The site on this HEAT repeat domain-containing protein, from an unclassified Maricaulis, poses a problem of mixed chemistry. Its helices present aromatic and aliphatic side chains among lysines and arginines, so a binder has to cover greasy surface while accommodating positive charge.

The target sequence: MSDQTTAHTKARLRAAISEFDGKAMSLLCEAKVQLRDAPGFWDALYDLVDDDEPLIQAGSTWLVQQSLKCGDLILADIATAISPRLGRLTHWGAVLHILQALDAYDRPLPEGPKLARFAQSYITHARPFVRAWAVNALCVLAIHHPEFRAAAETARNDALNDTAASVRARARKAPVVEMAGGAS

The starting design, a 69-residue helical minibinder: MRRFGREVREILREVLDATEATSAEEFAFALRSFVIDLLDDGADARELRRIAREPSDETFEEIVRELDE

In silico complex, binder last:
Amino acid sequence: MSDQTTAHTKARLRAAISEFDGKAMSLLCEAKVQLRDAPGFWDALYDLVDDDEPLIQAGSTWLVQQSLKCGDLILADIATAISPRLGRLTHWGAVLHILQALDAYDRPLPEGPKLARFAQSYITHARPFVRAWAVNALCVLAIHHPEFRAAAETARNDALNDTAASVRARARKAPVVEMAGGAS
Amino acid sequence: MRRFGREVREILREVLDATEATSAEEFAFALRSFVIDLLDDGADARELRRIAREPSDETFEEIVRELDE
Repeated sequence: MSDQTTAHTKARLRAAISEFDGKAMSLLCEAKVQLRDAPGFWDALYDLVDDDEPLIQAGSTWLVQQSLKCGDLILADIATAISPRLGRLTHWGAVLHILQALDAYDRPLPEGPKLARFAQSYITHARPFVRAWAVNALCVLAIHHPEFRAAAETARNDALNDTAASVRARARKAPVVEMAGGAS
Repeated sequence: MRRFGREVREILREVLDATEATSAEEFAFALRSFVIDLLDDGADARELRRIAREPSDETFEEIVRELDE
């Protein structure tokens, strides 16, 4: 499979996502149905995650999250692909979709500390859904990366008293992060 | 007479504010994306899953009216 083929698929996918207005997700589903069998589709999708255009970021990250939920992608591959791209994210929906995907984090990965720091940086975000899922992601990551457990515990406890109902609701469902069993 | 409890209504207001959804289809996607995973199992969560599965302009308009109080 050539780099030219992946670049062609990327251009097609970007064009299809460019019609996305931030709320009409049916366009994203149609883009995936149309292009998923094209050569290099998944690499093309990952390349769009940190596109300069914020709505392309939002659309491509939604497709990554949806593909994880339906079983087309696994979290370990997502973690590898998105970790070098985190710093370029500018759209709140793109950040949200990645934070939601981190709910599937289920074992220590090399990217884990960077992903935990990413989540930690959003626990006080102005948008309630962003901070709700940031708190959840930090708690999930802290299960597997003990250096984050104190921060996750504090974030969860603060979120239980948040002014936003979505933050309180997510905090109640976020995993309870216990300190290492009394040894320290 | 309200369809949803207070906390769920607050969450739904947050969804509409965040997404600016203006159609039943947009609202259904917003429910799947933002709400269903927040809620514990219960009558409100089951109703929202049904609404997301079978979007209806009539139901969406009724919910918007309820949220306006």

Every structure here, and every verdict on whether an edit raises or lowers binding, is computed rather than measured. Each mutant is made from the best design so far, the parent, and compared with it.

## Mutant 1: E7F and E25M

In the prediction, E7F with E25M seems to hurt binding. Binder E7, on the first helix, forms a salt bridge with target R172, whereas phenylalanine lies against target A165 and A169. Position 25 makes no lasting contact either way, so I suspect the new packing does not repay the lost charge pair.

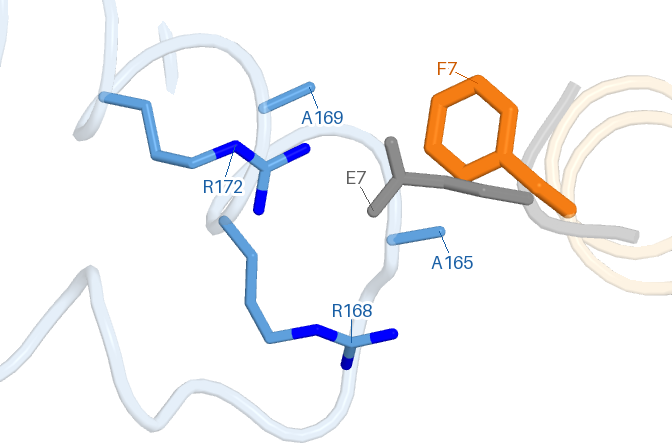
E7F, with the old side chain in gray, the new in orange, and target A165, R168, A169 and R172 in blue. Only one of the repeated predictions is pictured each time, with dashes for its possible hydrogen bonds; the text follows the consensus of the predictions, so the two can differ.

## Mutant 2: E26Y and D37N

The predicted consequence of E26Y and D37N, both on the second helix, is weakened binding. Tyrosine removes a negative charge near target D21, which ought to be welcome. N37, however, keeps only the packing against target W133, losing the salt bridge to K69 and the backbone hydrogen bonds to R170 and K173. That looks the likelier cost.

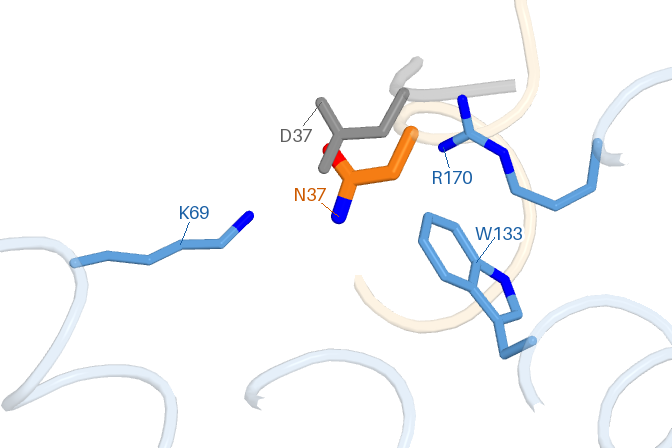
D37N beside target K69, W133 and R170.

## Mutant 3: E26Q and L38W

With E26Q and L38W, computed binding moves downward. Glutamine also relieves the repulsion, but only grazes target K23. Tryptophan meets the same target residues as leucine did (F129, W133, S166 and R170), while neighbouring binder D37 comes off W133. The indole may be too bulky here.

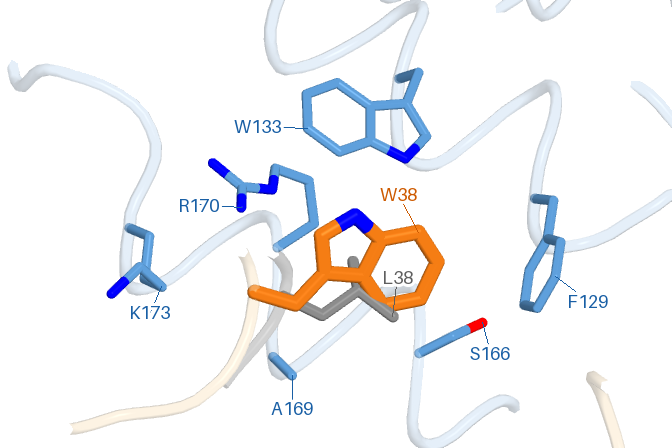
L38W among target F129, W133, S166 and R170.

## Mutant 4: V15L and D40E

V15L with D40E is predicted to bind more tightly than the parent. Leucine keeps valine's contact with target F129, and binder E14 gains packing against target P128. In the loop after the second helix, D40 only brushed target K173, but glutamate, one methylene longer, forms a salt bridge with target R172. Either edit could be responsible, and both carry forward.

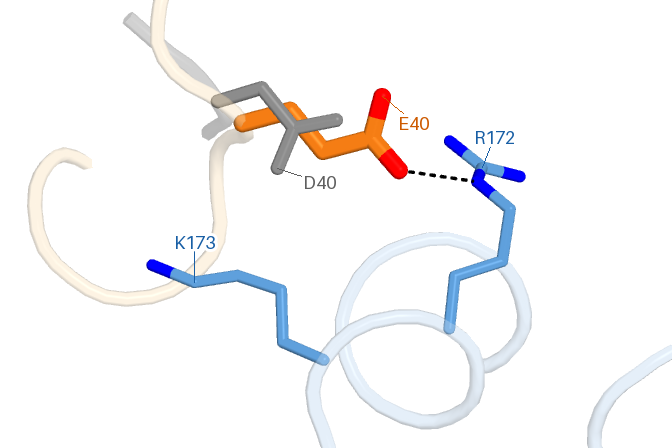
D40E beside target R172 and K173.

## Mutant 5: E7R and E20D

E7R with E20D seems to hurt modelled binding badly. In the parent, E7 pairs with target R172, and loop residue E20 makes a backbone hydrogen bond to target K23. The mutant cannot be placed reliably, so there are no new contacts to read, though arginine facing arginine is a plausible problem.

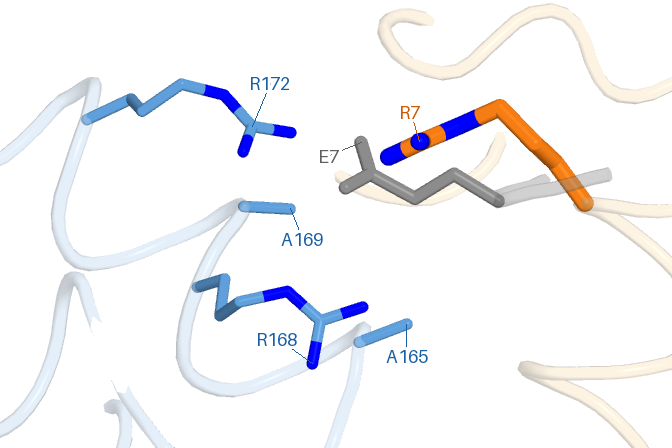
E7R with target A165, R168, A169 and R172.

## Mutant 6: D37P and L38F

D37P and L38F result in greatly weakened predicted binding. Proline gives up the salt bridge to target K69 and the backbone hydrogen bond to K173, and, lacking an amide hydrogen, may distort the helix. F38 keeps leucine's partners and adds target A132. I suspect the proline, but cannot separate the two.

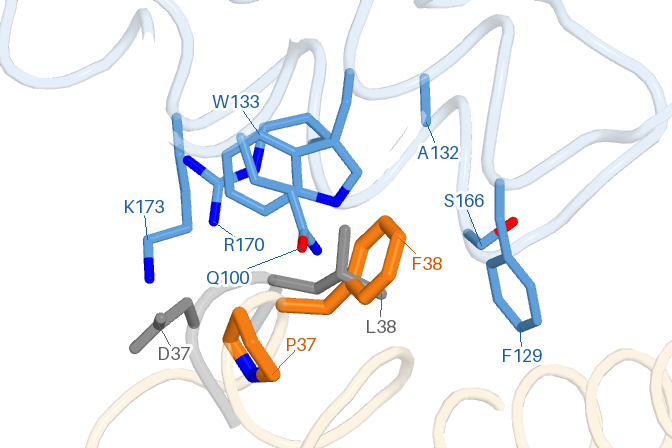
L38F and D37P among target F129, A132, W133, R170 and K173.

## Mutant 7: E26N and F34Y

For E26N with F34Y, the direction of predicted binding is upward. Asparagine stays against target K23 without putting a like charge near target D21. On the second helix, F34 rested on target L96; tyrosine keeps that contact, adds M25 and H97, and hydrogen-bonds to the histidine, which suits a ring with a polar tip. Both edits make chemical sense, and both enter the parent.

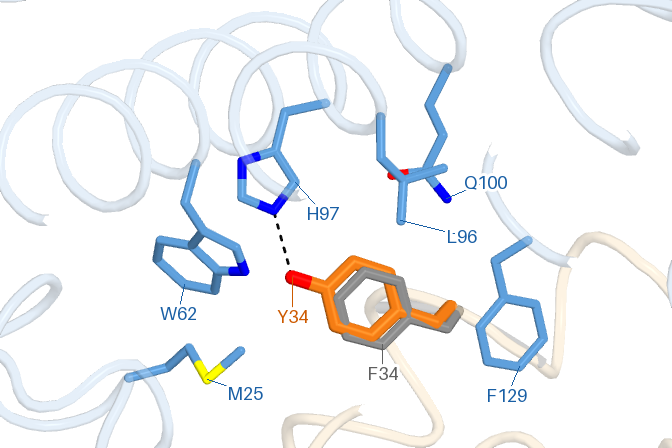
F34Y with target M25, W62, L96 and H97.

## Mutant 8: S33N and I63V

The mutant carrying S33N and I63V is expected to bind more loosely than the parent. N33 retains serine's hydrogen bond to target W62 and the backbone bond to Q100, even adding packing against W62. Position 63, on the fourth helix, has no persistent target contact. The contacts do not explain this one.

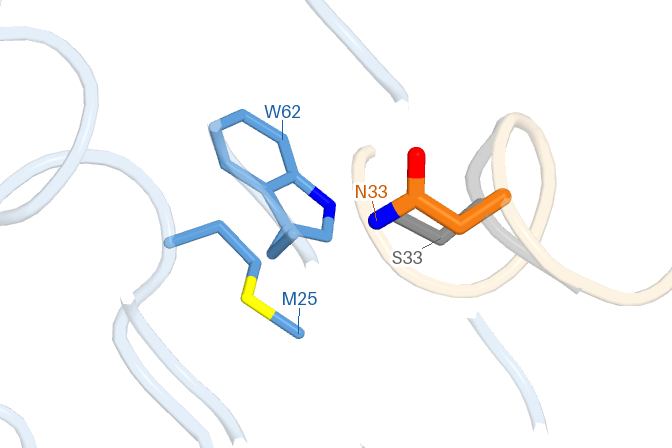
S33N beside target M25 and W62.

## Mutant 9: E10F and T19D

E10F with T19D appears to do severe harm to computed binding. E10 lay against target A165 and paired with R168, while phenylalanine finds no stable partner. D19 loses threonine's glancing contact with target K23. The whole binder shifts and its A18 leaves target F129, perhaps because the salt bridge helped keep the first helix in register.

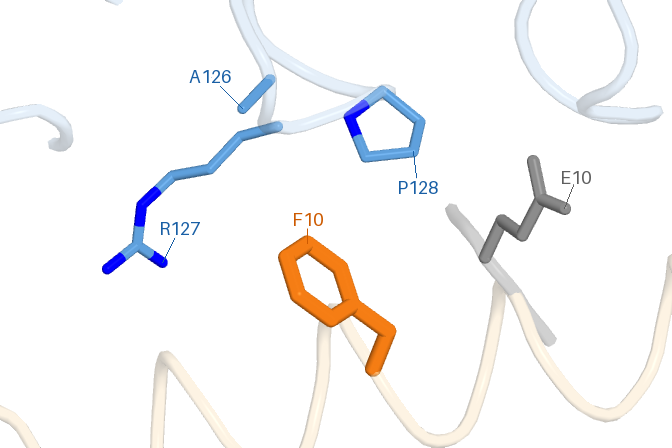
E10F near target A126, R127 and P128, with the old binder laid onto the new pose.

## Mutant 10: L15Y and L39W

The modelled effect of L15Y and L39W is much weaker binding. Tyrosine still sits on target F129, but binder A18 loses that ring as Y34 and V35 meet it. W39 only skims the target, and the backbone hydrogen bonds from positions 37 and 39 to target K173 both disappear. The extra bulk may disturb how the binder seats.

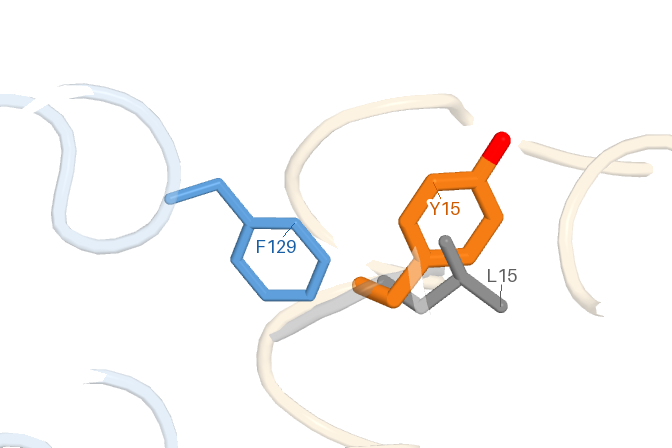
L15Y against target F129.

## Mutant 11: L15Y and E25R

Pairing L15Y with E25R sends predicted binding downward. Position 15 still touches target F129 and position 25 still grazes target S26, so the contacts offer no clear cause. The drop is smaller than in the previous mutant, hinting that L39W added a cost there.

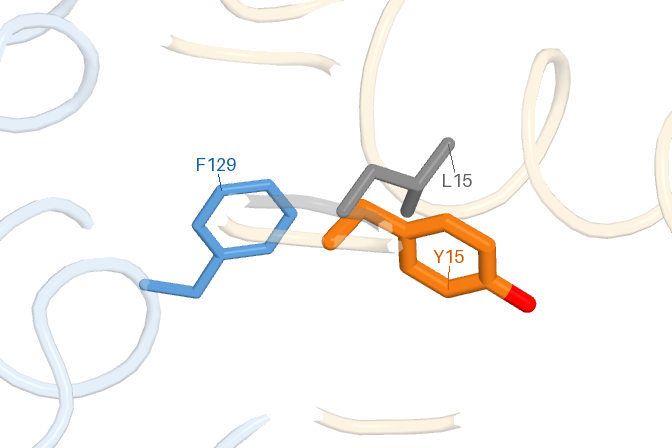
L15Y in this mutant, with target F129.

## Mutant 12: D37Y and L39W

With D37Y and L39W, the binder is computed to be far looser than the parent. Tyrosine packs against target K69 and hydrogen-bonds to it, but a neutral hydroxyl is probably a poor substitute for a carboxylate. Both backbone bonds to target K173 go again, and binder A18 and L38 come away from target F129.

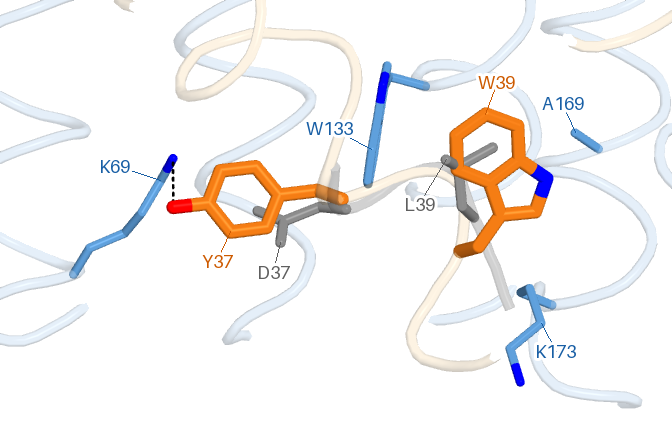
D37Y and L39W with target K69, W133, A169 and K173.

## Mutant 13: E10M and F29V

E10M with F29V seems to reduce predicted binding. Methionine keeps the contact with target A165 but cannot pair with R168. Binder F29 spanned target M25, S26, C29 and W62, of which the smaller valine reaches only M25. Either loss could account for the result.

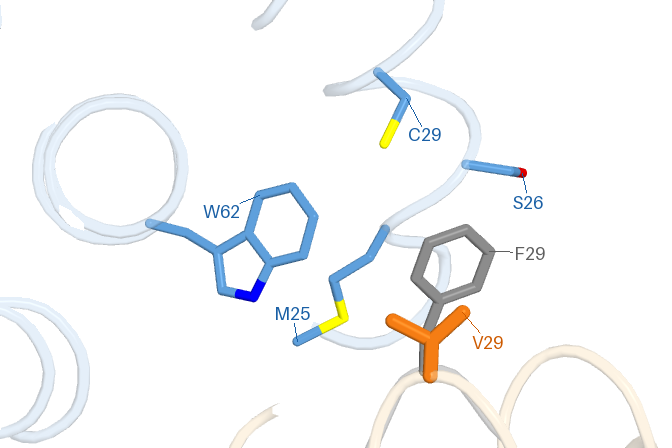
F29V with target M25, S26, C29 and W62.

## Mutant 14: E25I and Y34F

The computed consequence of E25I and Y34F is sharply weakened binding. Phenylalanine still touches target M25 and L96, but loses both the packing and the hydrogen bond with H97. Isoleucine forfeits only a marginal contact with target S26. This points to the tyrosine hydroxyl, although a β-branched residue at 25 might also unsettle the second helix.

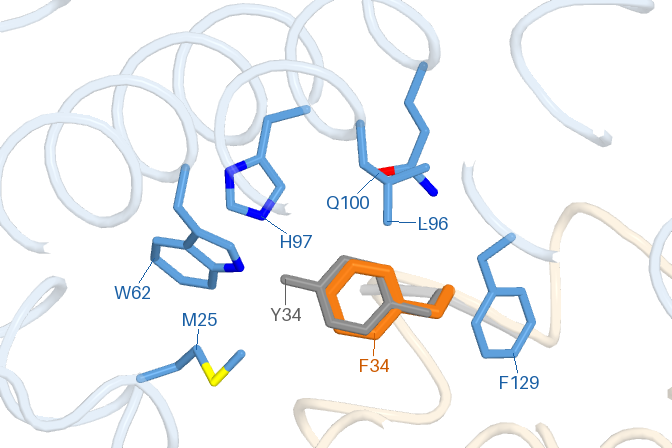
Y34F with target M25, L96 and H97.

## Mutant 15: E14T and L38A

E14T and L38A take predicted binding steeply downward. Threonine still rests on target P128 and F129, but lacks glutamate's hydrogen bonds to the backbone of target A165 and S166 and to the S166 side chain. Alanine gives up leucine's packing among target F129, W133, S166 and R170. Both side chains are probably too short to do their predecessors' work.

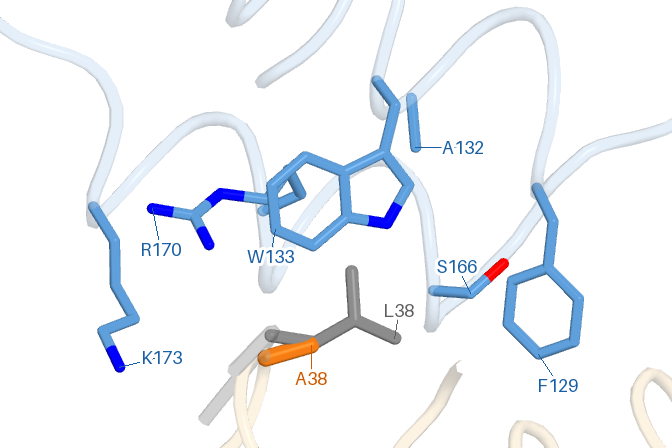
L38A among target F129, W133, S166 and R170.

## The resulting design

The best design is mutant 7, which carries V15L, E26N, F34Y and D40E. It is predicted to bind far better than the start, with a confidently modelled interface.

Its sequence: MRRFGREVREILRELLDATEATSAENFAFALRSYVIDLLEDGADARELRRIAREPSDETFEEIVRELDE

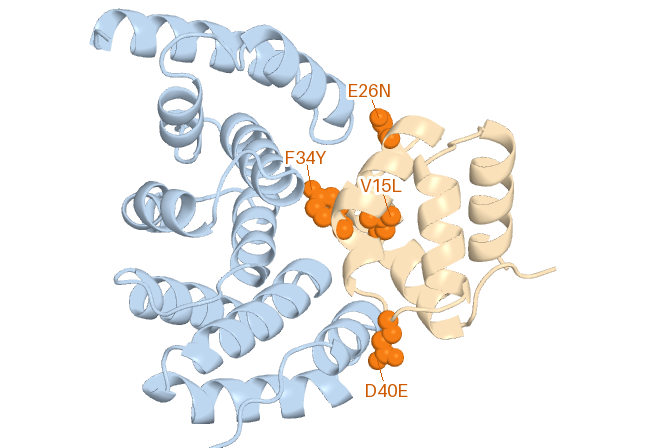
The whole final complex, with the target pale blue, the binder pale orange, and side chains that differ from the start as orange spheres.

Since edits came in pairs, preferences at single positions are inferences. On the binder's first helix, the predictions favor glutamates: E7 and E10 facing target R168 and R172, and E14 hydrogen-bonding at target A165 and S166. Aliphatic I11, L15 and A18, with L38 from the second helix, surround target F129.

On the second helix they favor a neutral residue at 26, phenylalanine at 29 across target M25 and W62, serine at 33, tyrosine at 34 for target H97, and aspartate at 37 for target K69. In the following loop, L39 holds a backbone bond to target K173. The case for E40 is less certain, as its salt bridge is not among the final contacts.

The predictions argue against removing or reversing the paired acids, shrinking positions 29 or 38, and putting aromatics at 15, 38 or 39. They favor medium-sized aliphatic side chains around target F129, with acids placed to reach the nearby basic residues.